An arginine on an otherwise largely nonpolar helical face stood out at this site on RNase P modulator RnpM from Adlercreutzia. The starting nanobody met it with two side chains and a backbone hydrogen bond, all from CDR2. Nothing was tested at the bench, so the structures and effects on binding described here are all computed.

Target sequence, possibly one domain of the protein: MPIQTNKRQRTCISCGATREKGGLFRIVRPAEGPVAFDGSGRRSGRGAYVCSGACLAAARKTRKLERALRCKVTDEDYDRVLRELALAEASEQNEE

Starting nanobody: QVKLQESGGGLVQPGGSLRLSCASSVPIDSLYSIGWYRQAPGKQRELVAGIYGDVLLIYADSVKGRFTISRDDAKNTVFLQMNSLTTEDTAVYYCNAKTLDPSSAESYWGQGTQVTVSS

This is the structural model for those sequences.
Amino acid sequence: MPIQTNKRQRTCISCGATREKGGLFRIVRPAEGPVAFDGSGRRSGRGAYVCSGACLAAARKTRKLERALRCKVTDEDYDRVLRELALAEASEQNEE
Amino acid sequence: QVKLQESGGGLVQPGGSLRLSCASSVPIDSLYSIGWYRQAPGKQRELVAGIYGDVLLIYADSVKGRFTISRDDAKNTVFLQMNSLTTEDTAVYYCNAKTLDPSSAESYWGQGTQVTVSS
């Protein structure tokens, strides 16, 4: 078990849980182009974090992603990000 | 709590079809996701098809064009229509659901239904 000394914790915009960055999914507003899922966690731009696709779906209903990223987030953006996030989650289910 | 019950598995010839059903104890639109995974002997469980965020359909590459996920909201049931089956599709098929609870990532699993494709 790793020691809890990580300096870079983030908070899920939906449920408020705090985790190390690797324990959350990152969504980024890049300088150019649409809001995107950031699988590497290293893309430049303003970031927002969620625990899961369920947290993203809940945040969509209350527009928390739009507030966190300070930009409009279209339904197409949500669908694209959710698709990538859901695929990442499905890969984690294989590790049971 | 979400309870899931699968049905529709069985023995089928290569090239044949089966339709699986998964009855949910809660409405489908109250879930973040519901769909199908499968596990063949000696292999990892893998996603087959799912409905995410009530609207997005995701299929594994190996089943695209052959399998179709659908739903009947009045019956709280999702279906997996499986066409053009091959022996590689032989597996136990599990229904899986996750709720919209933003503080939890809990999954619910059915007991599974066996699909066997054999000549």

Numbering runs sequentially along each chain rather than following an antibody scheme. Substitutions were always in the binder, and each candidate was built from and compared with the best design so far, the incumbent.

## Candidate 1: L100→A

L100 in CDR3 only grazed target A54, A57 and K61. Shortening it was predicted to be beneficial, and this became the incumbent. The alanine still brushed A54, while binder S107 gained a hydrogen bond to target Q93. The leucine's bulk may have hindered the loop from settling.

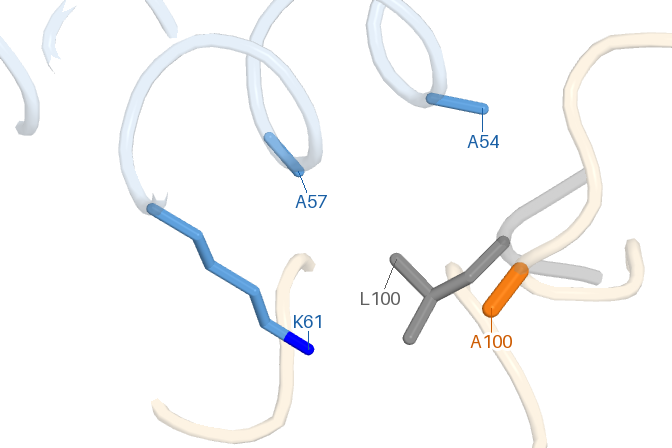
L100→A near target A54, A57 and K61, with the old side chain gray, the new one orange and target residues blue. Dashes in these pictures mark polar contacts in a single prediction; the text follows the consensus of the predictions, so the two can differ.

## Candidate 2: T99→S

T99, also in CDR3, lightly touched target A54. The substitution was predicted to be neutral and was not kept. Serine made the same slight contact, suggesting that threonine's methyl group contributed little.

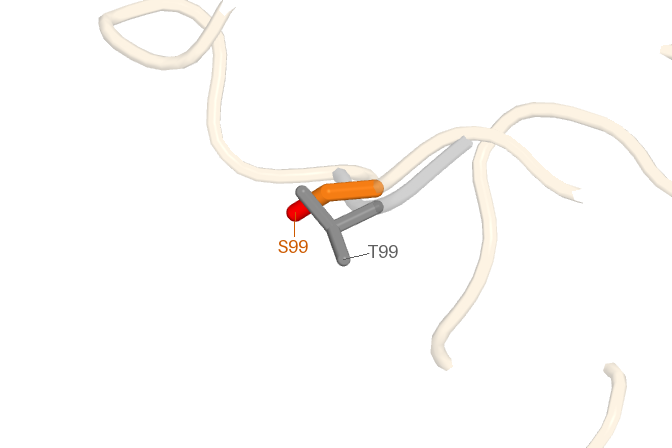
T99→S, with no target residue near enough to draw.

## Candidate 3: Y32→L

In CDR1, Y32 lay against target G53, A54, A57 and L82. The leucine version ranked worse and had no reliable docked structure. Glycine and alanine leave a shallow surface that a flat ring probably covers better than a shorter, branched side chain.

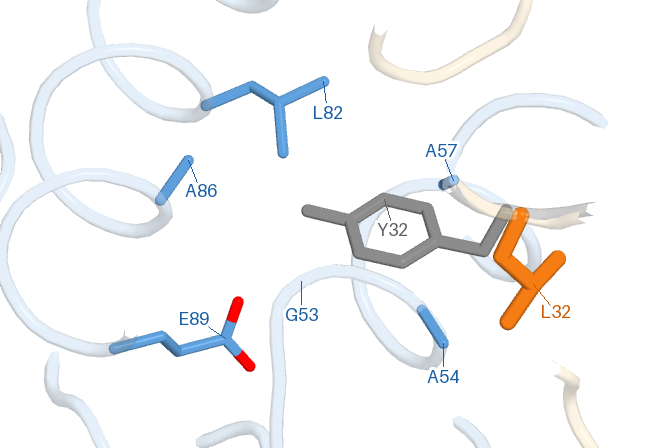
Y32→L overlaid on the earlier pose, with target G53, A54, A57, L82, A86 and E89.

## Candidate 4: Y32→R

Arginine next replaced the tyrosine covering that same patch. The modelled interaction became much weaker, and the binding mode was uncertain. A flexible, charged side chain seemed a poor match for this nonpolar surface, even with target E89 nearby.

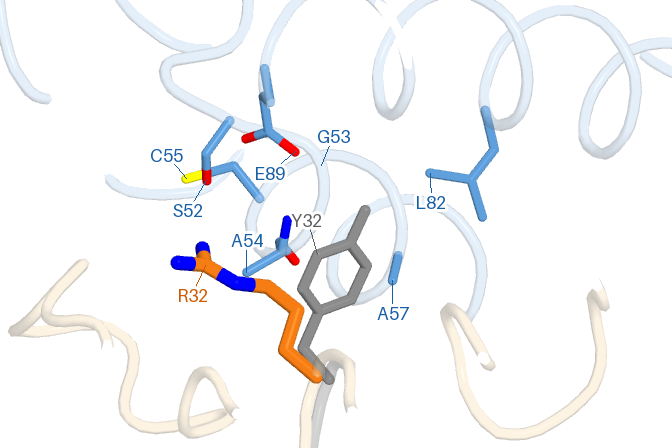
Y32→R overlaid on the earlier pose, with target residues including G53, A54, L82 and E89.

## Candidate 5: Y32→R, I58→V, K98→R

The Y32 substitution was combined with changes at CDR2's I58, which rested on target R83 and L87, and CDR3's K98, which skimmed target E89 and Q93. This candidate ranked far worse and could not be placed reliably. Y32→R had done similarly alone, so little could be learned about the other two.

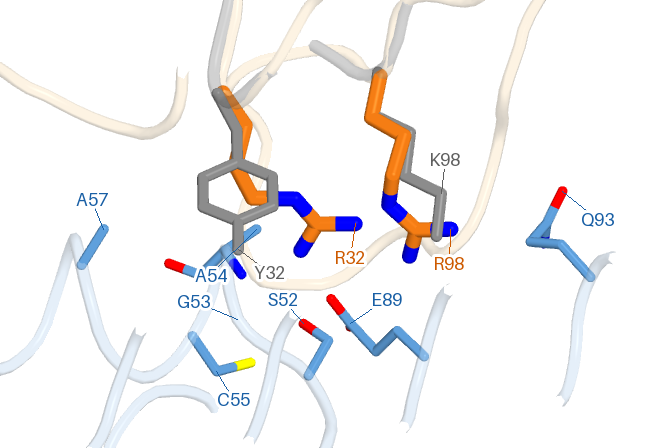
Y32→R and K98→R overlaid on the earlier pose, with target residues including G53, A54, E89 and Q93.

## Candidate 6: A100→L, D101→E

In CDR3, A100 brushed target A54, and D101 had no consistent partner. The pair was predicted to diminish binding. Both new residues merely grazed A54; binder Y37 gained contact with target Q93, but binder Y32 lost target A57. This fitted a preference for a small residue at 100, although the glutamate may also have contributed.

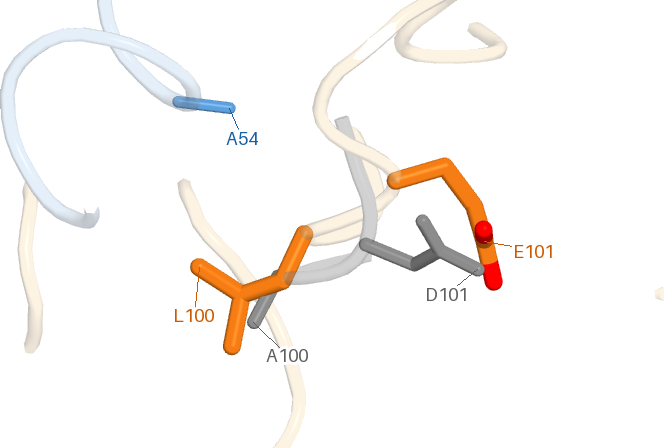
A100→L and D101→E beside target A54.

## Candidate 7: L56→Y

L56 in CDR2 sat against target L82 and R83. Tyrosine was predicted to be strongly deleterious, and no dependable pose emerged. The ring was probably too large for a position so close to the helix.

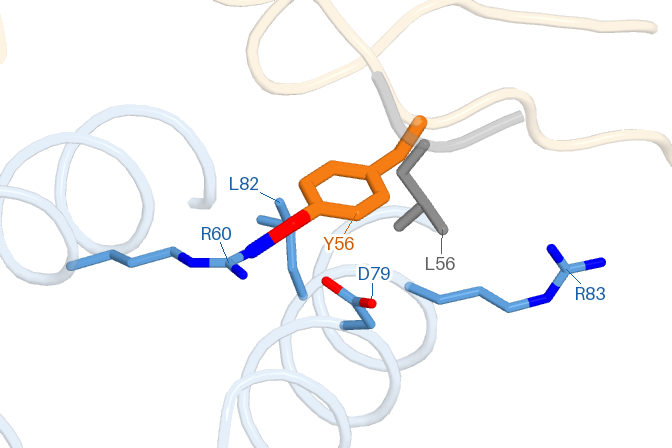
L56→Y with target R60, D79, L82 and R83.

## Candidate 8: I58→F

Here I58, the binder's contact with target R83 and L87, became aromatic. The candidate ranked far worse, with its placement unresolved. Phenylalanine kept the hydrophobic character, so size or shape was the likelier problem.

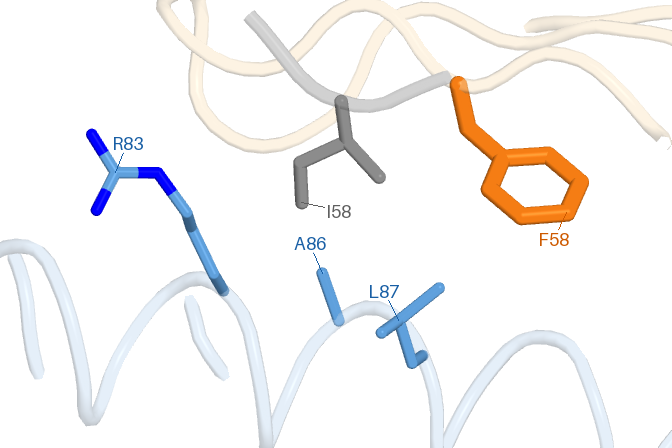
I58→F with target R83, A86 and L87.

## Candidate 9: Y52→M, I58→G

Both positions were in CDR2, with Y52 against target A86 and I58 against R83 and L87. Predicted binding dropped sharply, and the complex could not be modelled with confidence. Losing a ring at one position and the whole side chain at the other plausibly removed too much packing, though their shares could not be separated.

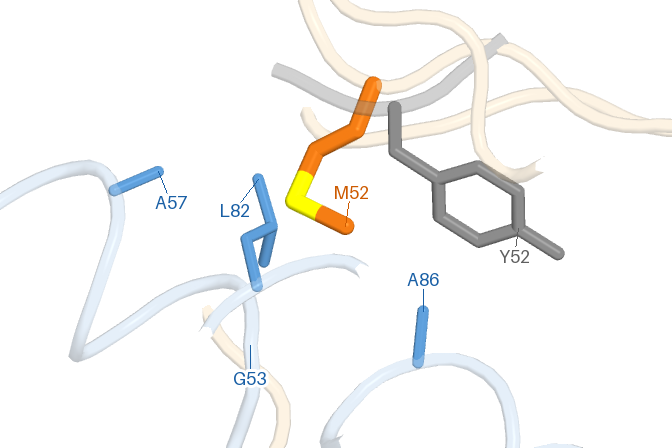
Y52→M overlaid on the earlier pose, with target G53, A57, L82 and A86.

## Candidate 10: L57→P

L57 in CDR2 hydrogen-bonded to target R83 through its backbone. With proline, the modelled interaction weakened and the pose became doubtful. Proline lacks an amide hydrogen and restricts the backbone, either of which could have disturbed that bond.

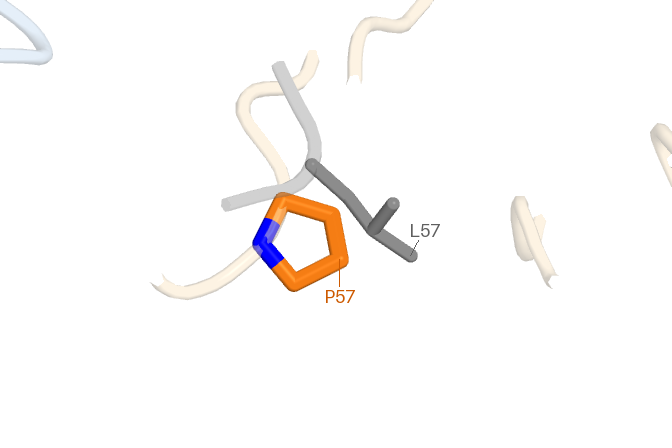
L57→P, with no target residue within drawing range.

## Candidate 11: Y32→L, L57→F, A100→F

These substitutions involved all three CDRs: Y32 on the target's G53, A54, A57 and L82 patch, L57 with its backbone bond to R83, and A100 at the edge of A54. Together they ranked far worse and gave no trustworthy pose. Y32→L was already unfavorable alone, and either phenylalanine may have added to the cost.

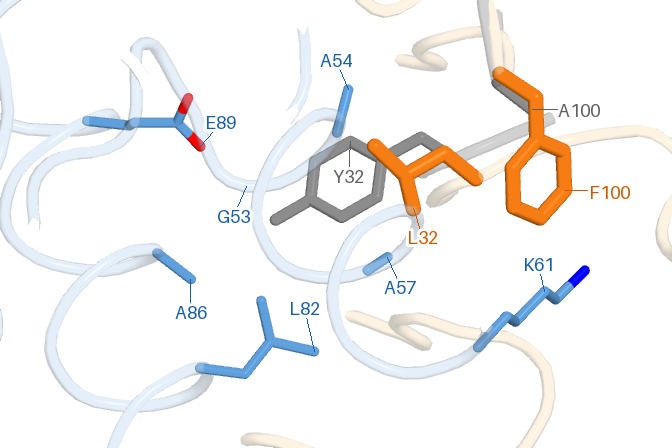
Y32→L and A100→F with target residues including G53, A54, A57, K61 and L82.

## Candidate 12: Y52→H

Histidine took the place of the tyrosine resting on target A86. It was predicted to be deleterious, leaving the docking uncertain. A smaller, more polar ring presumably suited the alanine's methyl group less well.

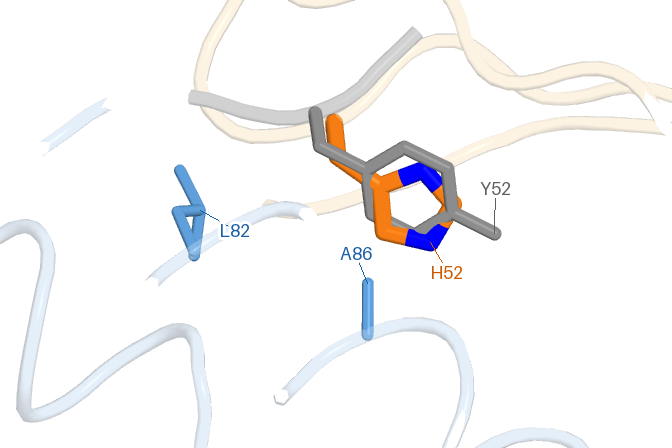
Y52→H with target L82 and A86.

## Candidate 13: I58→M

I58, still against target R83 and L87, was exchanged for an unbranched residue of similar volume. Methionine ranked worse, again without a convincing pose. Taken with the phenylalanine result, this suggested a preference for a compact, β-branched side chain.

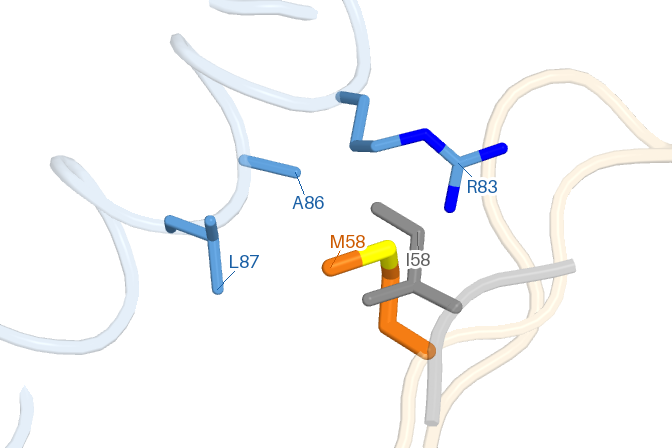
I58→M with target R83, A86 and L87.

## Candidate 14: L56→V, I58→V

L56 lay on target L82 and R83, and I58 on R83 and L87. Trimming both was predicted to boost binding, giving a new incumbent. The valines kept those contacts, V56 added target D79, and binder Y52 reached target L82. Binder Y37 lost contact with target A90, and S107 lost its bond to Q93. Shorter side chains may have let CDR2 sit closer to the helix, but neither substitution was tested alone.

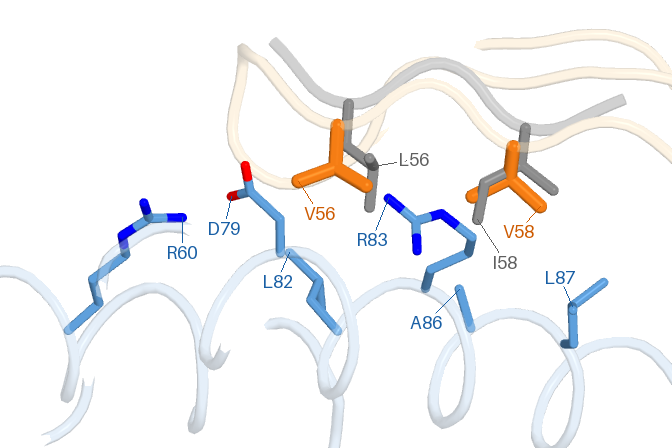
L56→V and I58→V with target R60, D79, L82, R83, A86 and L87.

## Candidate 15: G53→D

The binder's own G53, in CDR2, made only glancing contact with target A57 and L82. Aspartate strengthened the modelled interaction and was carried forward. It packed against target A57 and Y78, hydrogen-bonded to Y78 and formed a salt bridge with K61, while binder P102 gained contact with target A54. The carboxylate likely helped by reaching polar partners that glycine could not.

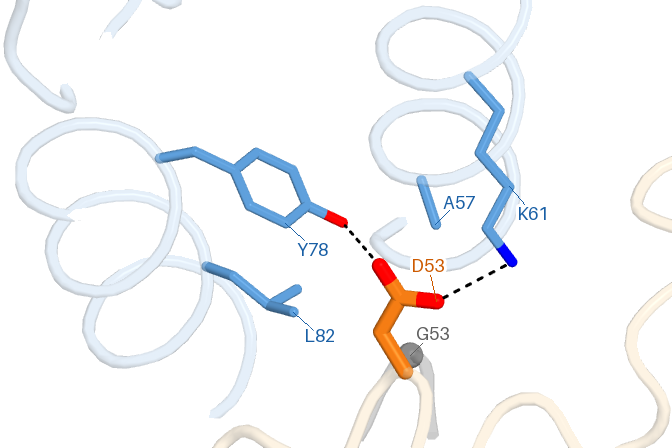
Binder G53→D with target A57, K61, Y78 and L82.

## Candidate 16: T99→S

In this incumbent, T99 had no persistent target contact. Serine again ranked about the same and was left out. It brushed target A54, and binder D53 lost its packing against target Y78, but neither shift appeared to matter much.

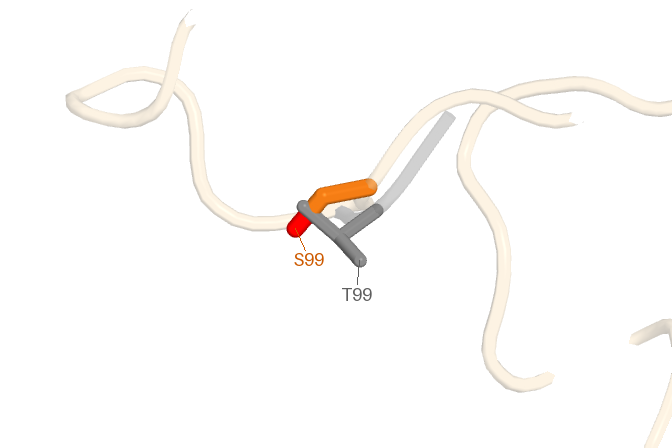
T99→S, with no target residue close enough to show.

## Candidate 17: Y52→F, V55→S, S107→Q

Y52 now lay on target L82 and A86, whereas V55 in CDR2 and S107 in CDR3 had no regular partners. The combination ranked better and became the incumbent. F52 kept both contacts, S55 and Q107 made no lasting ones, and binder D53 stopped packing against target Y78. The contacts did not explain the gain, and no single substitution could be credited, although the hydroxyl at 52 appeared dispensable.

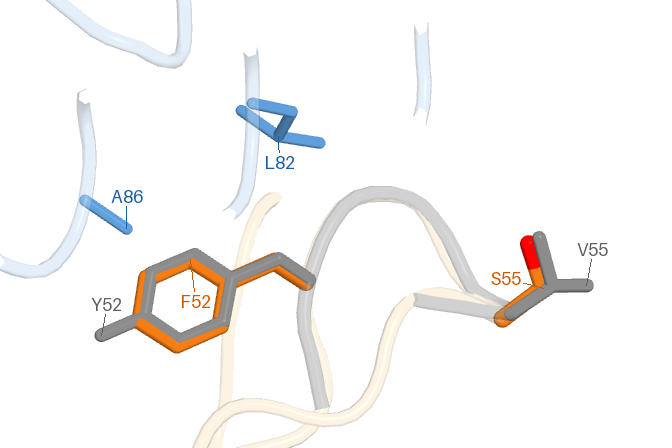
Y52→F and V55→S with target L82 and A86.

## Candidate 18: Y32→L

Leucine was tried again in this newer background, where Y32 still covered target G53, A54, A57 and L82. It was predicted to diminish binding greatly. Only the A54 contact remained, supporting the idea that the ring was needed to span the patch.

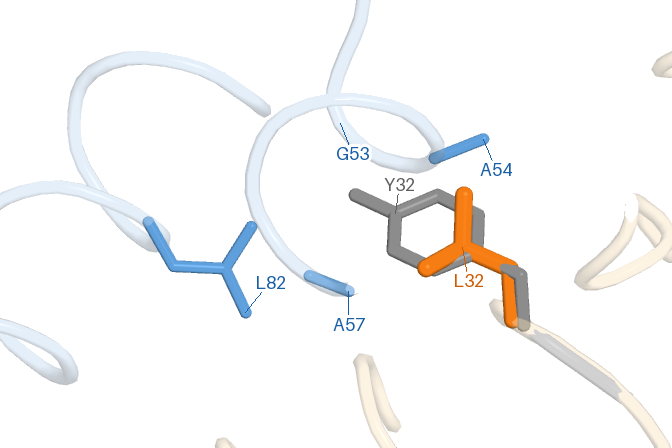
Y32→L with target G53, A54, A57 and L82.

## The resulting design

Candidate 17 was the best overall, ranking far better than the start with a confidently predicted interface. It carried Y52→F, G53→D, V55→S, L56→V, I58→V, L100→A and S107→Q.

Final sequence: QVKLQESGGGLVQPGGSLRLSCASSVPIDSLYSIGWYRQAPGKQRELVAGIFDDSVLVYADSVKGRFTISRDDAKNTVFLQMNSLTTEDTAVYYCNAKTADPSSAEQYWGQGTQVTVSS

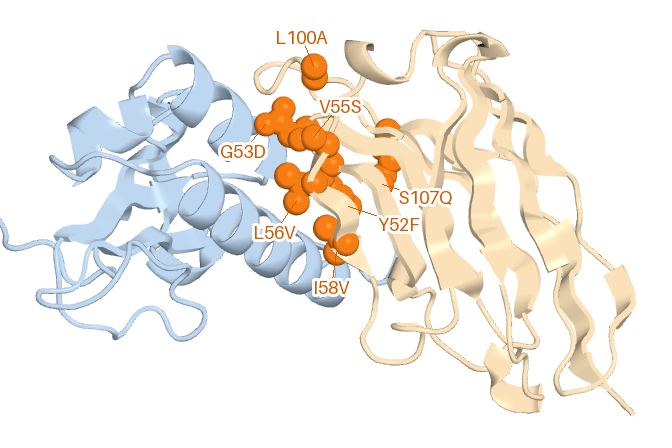
The final complex, with the target pale blue, the binder pale orange and side chains that differ from the start as orange spheres.

## What this target wants

The predictions favored aromatic rings on the shallow nonpolar surface: binder Y32 over target G53, A54, A57 and L82, and F52 over L82 and A86. Along the R83 helix they favored compact, branched residues, with binder V56 on target D79, L82 and R83, and V58 on R83 and L87.

At the polar edge, binder D53 was preferred to glycine. Its hydrogen bond to target Y78 persisted in the final model, whereas the K61 salt bridge was less certain. Binder P102 on target A54 and C55, and framework L47 and Q44 on target A90 and N94, completed the interface but were never varied. Alanine was favored at binder position 100, while threonine and serine ranked alike at 99.

The predictions argued against leucine or arginine at binder position 32, histidine at 52, tyrosine at 56, proline at 57, and phenylalanine or methionine at 58.